The target was the probable 3-mercaptopyruvate sulfurtransferase (tum1) of Schizosaccharomyces pombe.

Target sequence: MFSVGKKISFILPIKGVLQKLKDNAQKTVLLDATWYLPTDTKNGKKEYLESRLPGAQYFDIDEAKDHKNPLPHMLPPADEFASYVGKLGIDRNTNVIIYDRKGFFSSPRVFWTFKVFGHEHVFLFPNAFNAWKTEGLELETGEPRTPKPVVYEGAKLNKDLVASFDDIVKVIESPDAAGVHIVDARAHERFLGNVPESRPGLASGHIPTSINIPFTETTAAGITAPKPEEDLEKVFSSHGLTDKSVPIITSCGSGVTASVLFAALKECGFKDVRVYDESWSGYGKRANEDSSLLATGP

Starting minibinder sequence: DKYVRIRISGVDPELLRKFAEEVQRIAEKYGVKVEIYVDGDTIEITLRGLSEDTAEWLILELRFLAYELGIKVEVEFRKE

Predicted starting complex, target first:
Amino acid sequence: MFSVGKKISFILPIKGVLQKLKDNAQKTVLLDATWYLPTDTKNGKKEYLESRLPGAQYFDIDEAKDHKNPLPHMLPPADEFASYVGKLGIDRNTNVIIYDRKGFFSSPRVFWTFKVFGHEHVFLFPNAFNAWKTEGLELETGEPRTPKPVVYEGAKLNKDLVASFDDIVKVIESPDAAGVHIVDARAHERFLGNVPESRPGLASGHIPTSINIPFTETTAAGITAPKPEEDLEKVFSSHGLTDKSVPIITSCGSGVTASVLFAALKECGFKDVRVYDESWSGYGKRANEDSSLLATGP
Amino acid sequence: DKYVRIRISGVDPELLRKFAEEVQRIAEKYGVKVEIYVDGDTIEITLRGLSEDTAEWLILELRFLAYELGIKVEVEFRKE
Repeated sequence: MFSVGKKISFILPIKGVLQKLKDNAQKTVLLDATWYLPTDTKNGKKEYLESRLPGAQYFDIDEAKDHKNPLPHMLPPADEFASYVGKLGIDRNTNVIIYDRKGFFSSPRVFWTFKVFGHEHVFLFPNAFNAWKTEGLELETGEPRTPKPVVYEGAKLNKDLVASFDDIVKVIESPDAAGVHIVDARAHERFLGNVPESRPGLASGHIPTSINIPFTETTAAGITAPKPEEDLEKVFSSHGLTDKSVPIITSCGSGVTASVLFAALKECGFKDVRVYDESWSGYGKRANEDSSLLATGP
Repeated sequence: DKYVRIRISGVDPELLRKFAEEVQRIAEKYGVKVEIYVDGDTIEITLRGLSEDTAEWLILELRFLAYELGIKVEVEFRKE
């Protein structure tokens, strides 16, 4: 039985999005967070420049990162996050509604990023382009609007939403005492260690004690939206995740699809969810050098 | 009829074999028909018998698998 507390969903249907866009009392900014794998022929920034939801700004996951860290997509420093979003016209009181063209793929990473830096007025709009067109609404074309820059104050990393390598080590060294589930969003064959990693120097396998929930188990076919909450609960319970108070750390290859699981778990009311930002890109290198960090198989 | 087509060339044969094996496991899971054609140094994999929603999901999974293996692929979706 769920708790009596009222759940407020951060996943908005189109009517909720339109209501926030029409509200003159509080500024709302749409963010296009479209990102494709490096092997994809599509480019999110290029598509944004051709068309977008009216007034949307582009959030570039590959630009808003820690440029001094060789690992992919690592969180930027708090002051660089603040500067980046301030140039998009976003201050601490701005409603931020995030979509991506695939529906529910890269937008959860940006959602998590805002949450990490203490931005509470942040929402996801899955299936945005299809929903927009179904409502008979037109896209914006031509030159994107240049927002008036603002100062973003008070960006500070919330350690309760981010897991470090040291956090992972504590879990695997004392799994019963830690009481933490590590959940791997990667494809099953990568988790098992049955395929080589594409990046050199990475071990094939997974973090000891972790369980595998490929992120596509939490999405509708074609990744256009998350599954309904009742179906998400079945996915998680089938993997032994039933106690909403137990801490969870999500991981993947580089932190993008781990954020899909983060959003799905939070939607189901899991209270303590963190993303391991390094994911396999950092961990797999260490595990290649230290076999006590590596597990393979089921 | 709808199909997804993947073309791959210039790839280490061991990686190509592992990619094709995973594609077949995915196809079996969803009841999708797989056809594999080899033409010189190019392999072409065609997935048939799928809905548009299934095709979008499969294309993402295939691109993700290709990225993880370091394989560049050309992916095409068509309605006949």

All structures and binding effects described here were computed, not measured.

Trial 1 made the replacements L15I and K18M in helix 1 of the binder, and the calculation rated the result as poorly as the start. Neither design had a reliable placement on the target, so no contacts could show what reshaping the leucine or removing the lysine's charge did. The starting design remained the current lead.

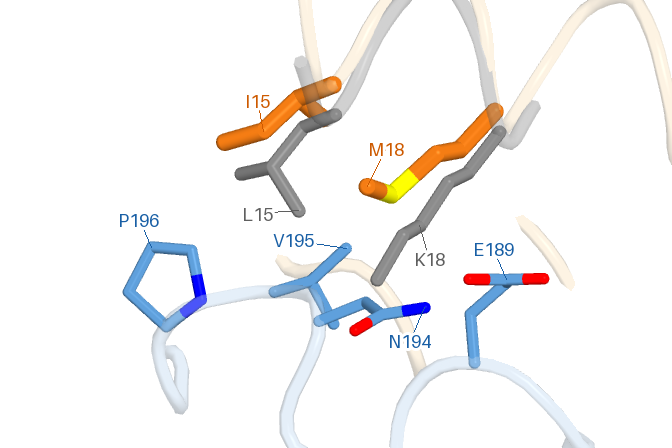
K18M and L15I near target E189, N194, V195 and P196, with the old binder overlaid on the new pose, old side chains in gray, new ones in orange and target residues in blue. The close-ups each come from a single predicted structure, whose polar contacts are dashed; some don't hold up in repeat predictions, and the text doesn't count them.

In trial 2, L60F in helix 2 was favored by the calculation and entered the current lead. An aromatic ring offers a broader, flatter packing surface than leucine, which may have helped, but the binder's placement was still too uncertain to assign contacts.

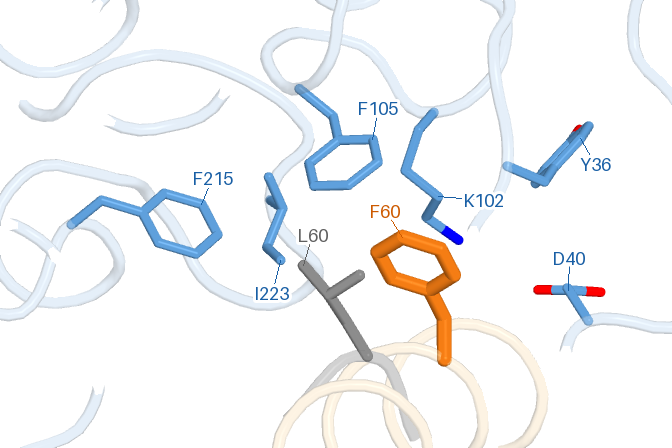
L60F with target Y36, D40, K102, F105, F215 and I223.

Trial 3 paired E22W in helix 1 with F64W in helix 2, and the calculation showed little preference either way. The binder now had a defined pose, with W22 against target V195 and W64 against target L37 and F215. These nonpolar partners suited tryptophan, yet brought no clear overall gain, and neither replacement was kept.

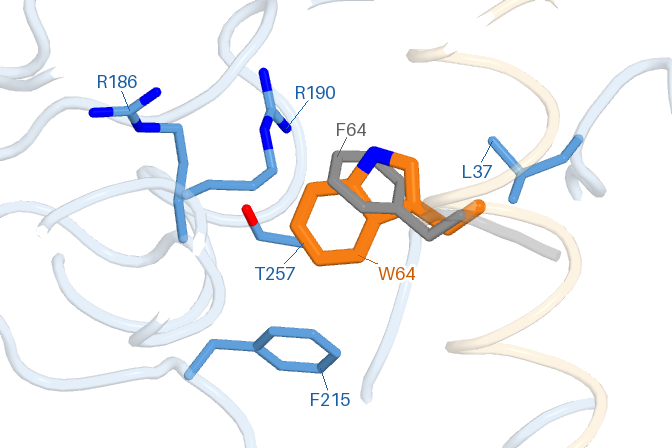
F64W among target L37, R186, R190, F215 and T257, with the old binder superimposed on the new pose.

Trial 4, F60L with E61Q in helix 2, was disfavored. It restored the original leucine and neutralized the neighboring glutamate. Neither this variant nor the current lead docked convincingly, so contacts could not explain the setback.

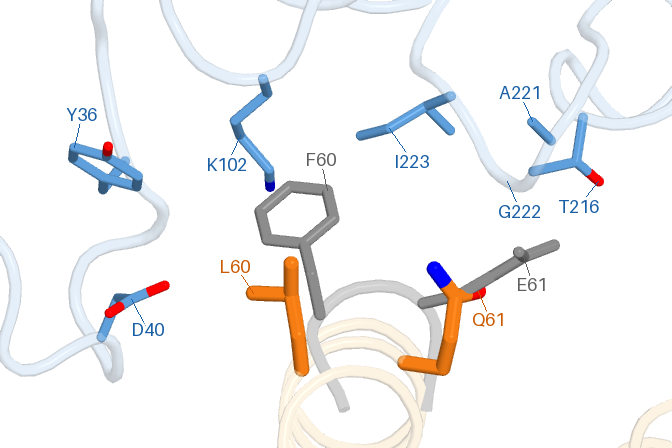
F60L and E61Q with target Y36, D40, K102, T216 and I223.

Trial 5 combined K18Y and E22L in helix 1 with F60L, and the calculation disfavored the set. Two charged side chains became more hydrophobic while position 60 lost its ring, and no dependable pose emerged.

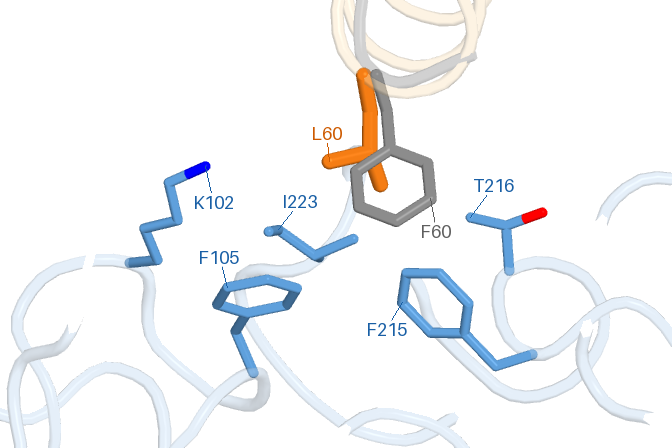
F60L near target K102, F105, F215, T216 and I223, with the old binder overlaid on the new pose.

For trial 6, the replacements were K18R, E22M and F60L, which were also disfavored. The binding mode remained unresolved. Trials 4 to 6 all shared the return to leucine, which, together with trial 2, suggested that losing F60 was their common cost. The current lead kept its phenylalanine.

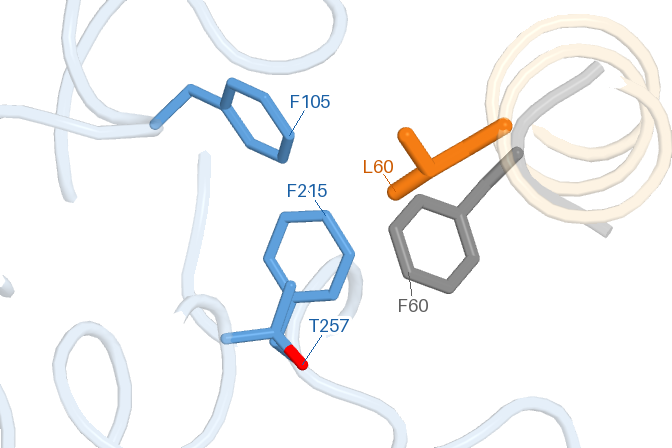
F60L beside target F105, F215 and T257, with the old binder aligned to the new pose.

Trial 7 introduced T54L, E61Y and F64W along helix 2, a combination strongly favored by the calculation. The binder went from an uncertain placement to a defined one. Its W64 lay against target L37, R186, A187, F215 and T216, its Y61 rested on target T216, and its L54 only grazed target G222.

The large indole plausibly covered a patch of nonpolar side chains and the arginine's hydrocarbon stem, with the tyrosine ring extending that surface. No replacement could be credited alone, however, and F64W had brought no clear gain alongside E22W in trial 3. All three were carried into the current lead.

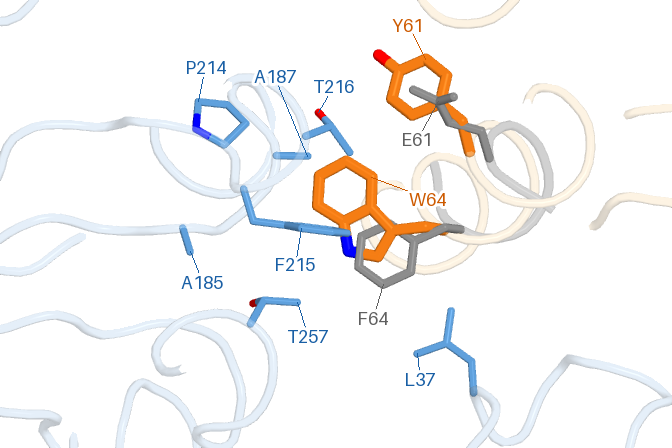
F64W and E61Y with target L37, A185, A187, F215 and T216.

Trial 8 tested Q24I alone in helix 1, and the calculation disfavored it. Neither side chain made lasting contact with the target, although binder L69 gained packing against target V195. The contacts did not account for the result. One possibility was that the beta-branched isoleucine suited the helix less well than glutamine.

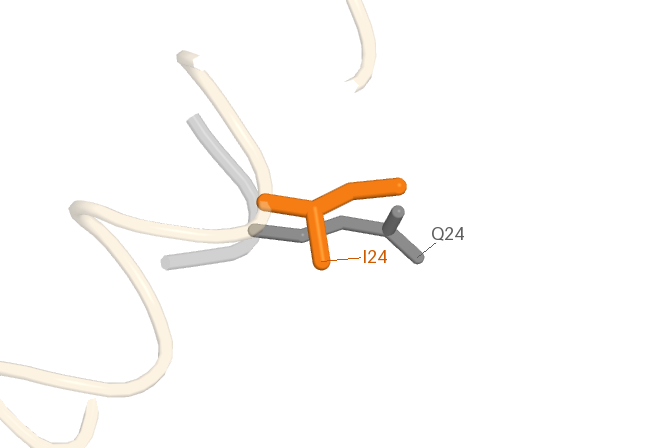
Q24I, with no target residue near enough to be drawn.

In trial 9, L54T, F60M and Y61E together were strongly disfavored. In the current lead, F60 had sat against target K102, F105 and F215, Y61 against target T216, and L54 at the edge of target G222. The variant no longer had a trustworthy pose. Exchanging two rings for a flexible methionine and a charged glutamate probably removed important packing, though the individual costs were not separated.

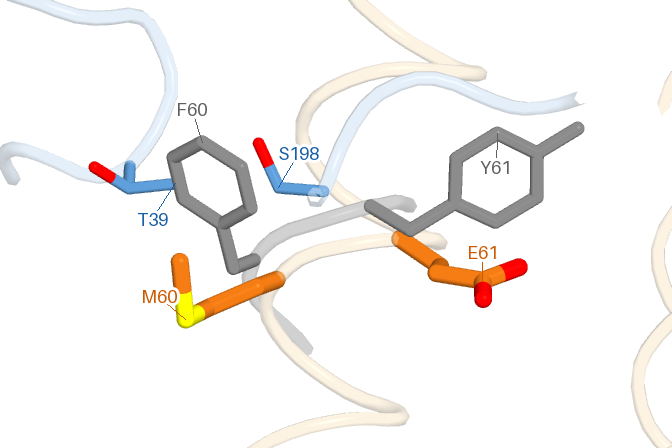
F60M and Y61E with target T39 and S198, the old binder being overlaid on the new pose.

Trial 10 brought together E22L, Q24I and L54T, and the calculation disfavored them by a wide margin. Binder positions 22 and 24 had no persistent target contact before or after, and position 54 lost its faint contact with target G222. Nearby, binder W57 came off target G222 while F60 gained target I223. These modest shifts did not readily explain so large a drop, but Q24I had already been unfavorable alone and likely contributed.

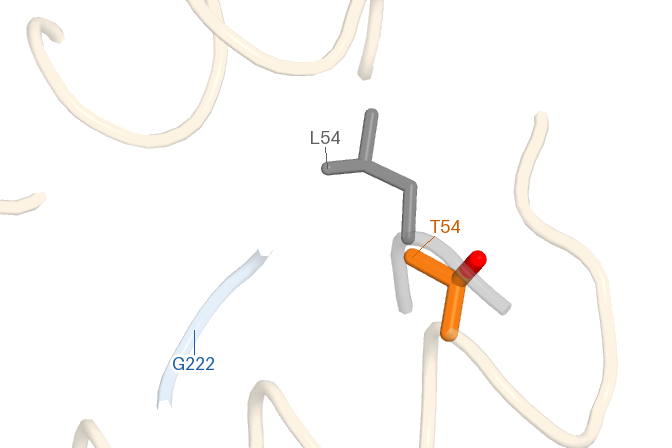
L54T beside target G222.

The single replacement of trial 11, D53W in helix 2, was heavily disfavored. The aspartate had only brushed target G222, whereas the tryptophan packed against target N130 and T224. Binder W57 gained a hydrogen bond to the backbone of target G222, both W57 and F60 reached target I223, and binder Y30 lost its packing against target A221. That loss, the added bulk or the missing negative charge may have outweighed the new contacts. The trial 7 design remained the current lead.

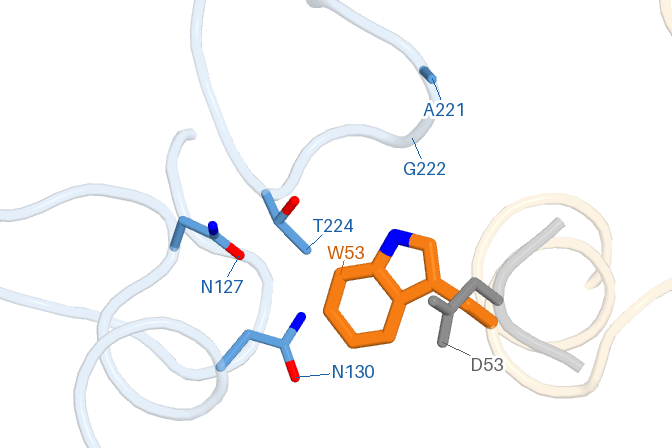
D53W with target N127, N130, A221, G222 and T224.

Trial 12 applied L54T, F60L and Y61E, which the calculation sharply disfavored. As in trial 9, the pose became unreliable once the rings facing target K102, F105, F215 and T216 were removed. With T54 and E61 present, neither leucine nor methionine at binder position 60 sustained the modelled interface.

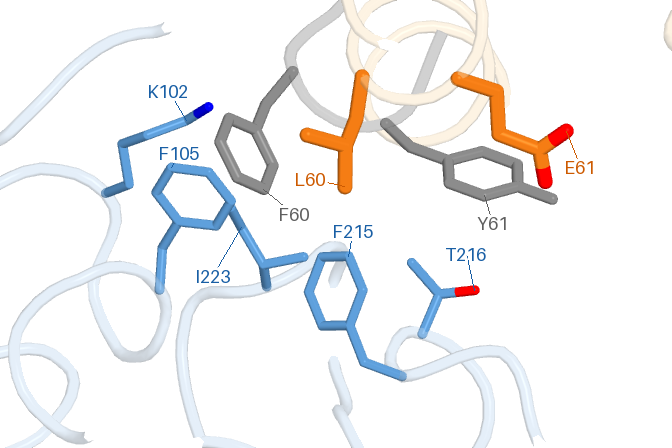
F60L and Y61E with target K102, F105, F215, T216 and I223.

Trial 13 combined D41G in a loop with L54T and L69M in helix 2, and was slightly favored by the calculation. Binder position 41 had no stable target contact in either form, T54 gave up the marginal contact with target G222, and M69 lay against target E189 as the leucine had. Elsewhere, binder W57 gained target T224, and F60 gained target Y36 and I223.

The small gain may have reflected better seating of those rings, but could not be traced to one replacement. Tolerance of T54 here suggested that the large losses in trials 9, 10 and 12 came mainly from their other replacements. This variant became the current lead.

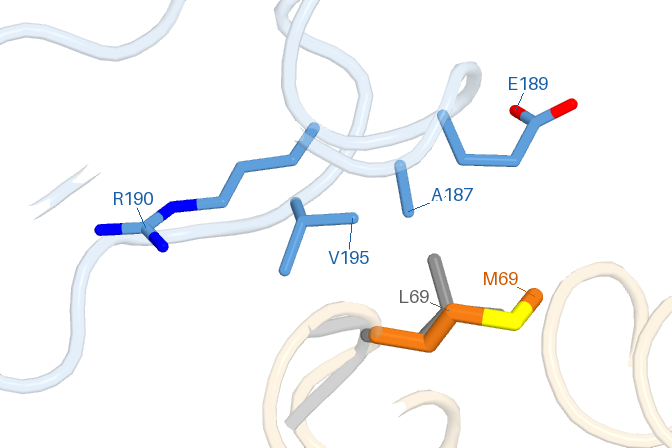
L69M with target A187, E189, R190 and V195.

Trial 14 made L15W in helix 1 and D53Y in helix 2, and the pair was disfavored. W15 kept the leucine's contacts with target E189 and V195, and added packing and a backbone hydrogen bond at target N194. Where D53 had just reached target N130, Y53 packed against target N127, N130 and T224, hydrogen bonding to N127 and T224. Binder Y67 also gained a hydrogen bond to target S198.

These additions did not explain the decline. The parallel with trial 11 pointed to a cost of exchanging D53 for an aromatic residue, although L15W could also have contributed. Neither was kept.

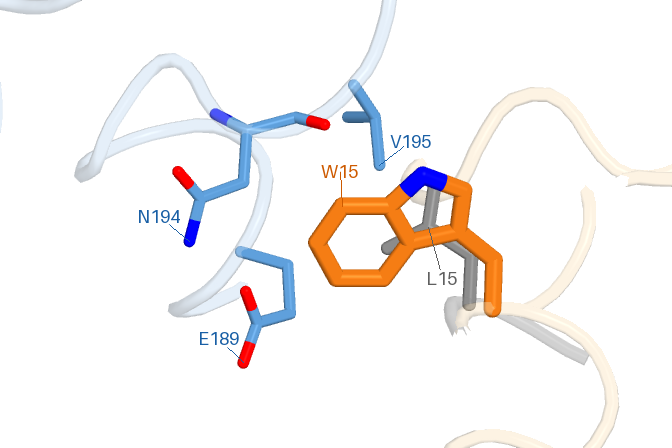
L15W beside target E189, N194 and V195.

The best design overall was that of trial 13, which the calculation strongly favored over the start and which had a confidently predicted interface. It carried D41G, L60F, E61Y, F64W and L69M, with position 54 back at its original threonine.

Final sequence: DKYVRIRISGVDPELLRKFAEEVQRIAEKYGVKVEIYVDGGTIEITLRGLSEDTAEWLIFYLRWLAYEMGIKVEVEFRKE

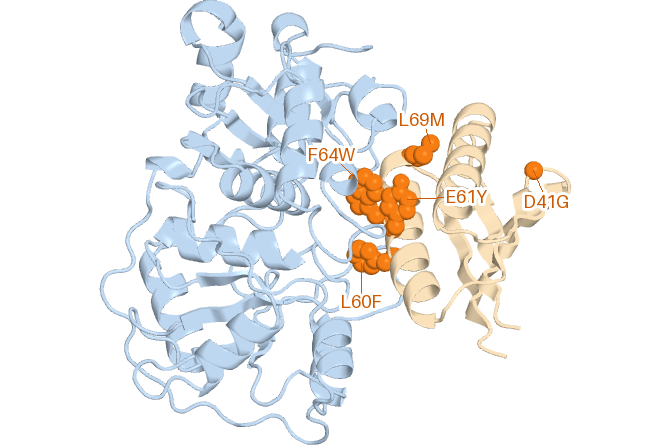
The whole final complex, with the target in pale blue, the binder in pale orange and side chains that differ from the start as orange spheres.

For this target, the predictions favored an aromatic face on binder helix 2. Phenylalanine at position 60, against target Y36, K102, F105 and I223, had the clearest individual support. Y61 on target T216 and W64 on target L37, F105, A187, F215 and T216 were supported in combination. The unchanged W57 extended this face to target A221, G222 and T224, and Y67 extended it to target L37, P38 and T39.

Complementary charges bordered the rings in the model, with salt bridges from binder K18 to target E189, E56 to target K102, R63 to target D40, and E68 to target R190. None was tested in isolation. Binder E68 also hydrogen bonded to the backbone of target A187, while the aliphatic L15 and M69 packed against target E189, with L15 also reaching target V195.

The predictions argued against variants that gave up the rings at binder positions 60 and 61, put isoleucine at 24, or replaced D53 with a bulky aromatic residue. They favored preserving the central aromatic packing over simply adding contacts at its edges.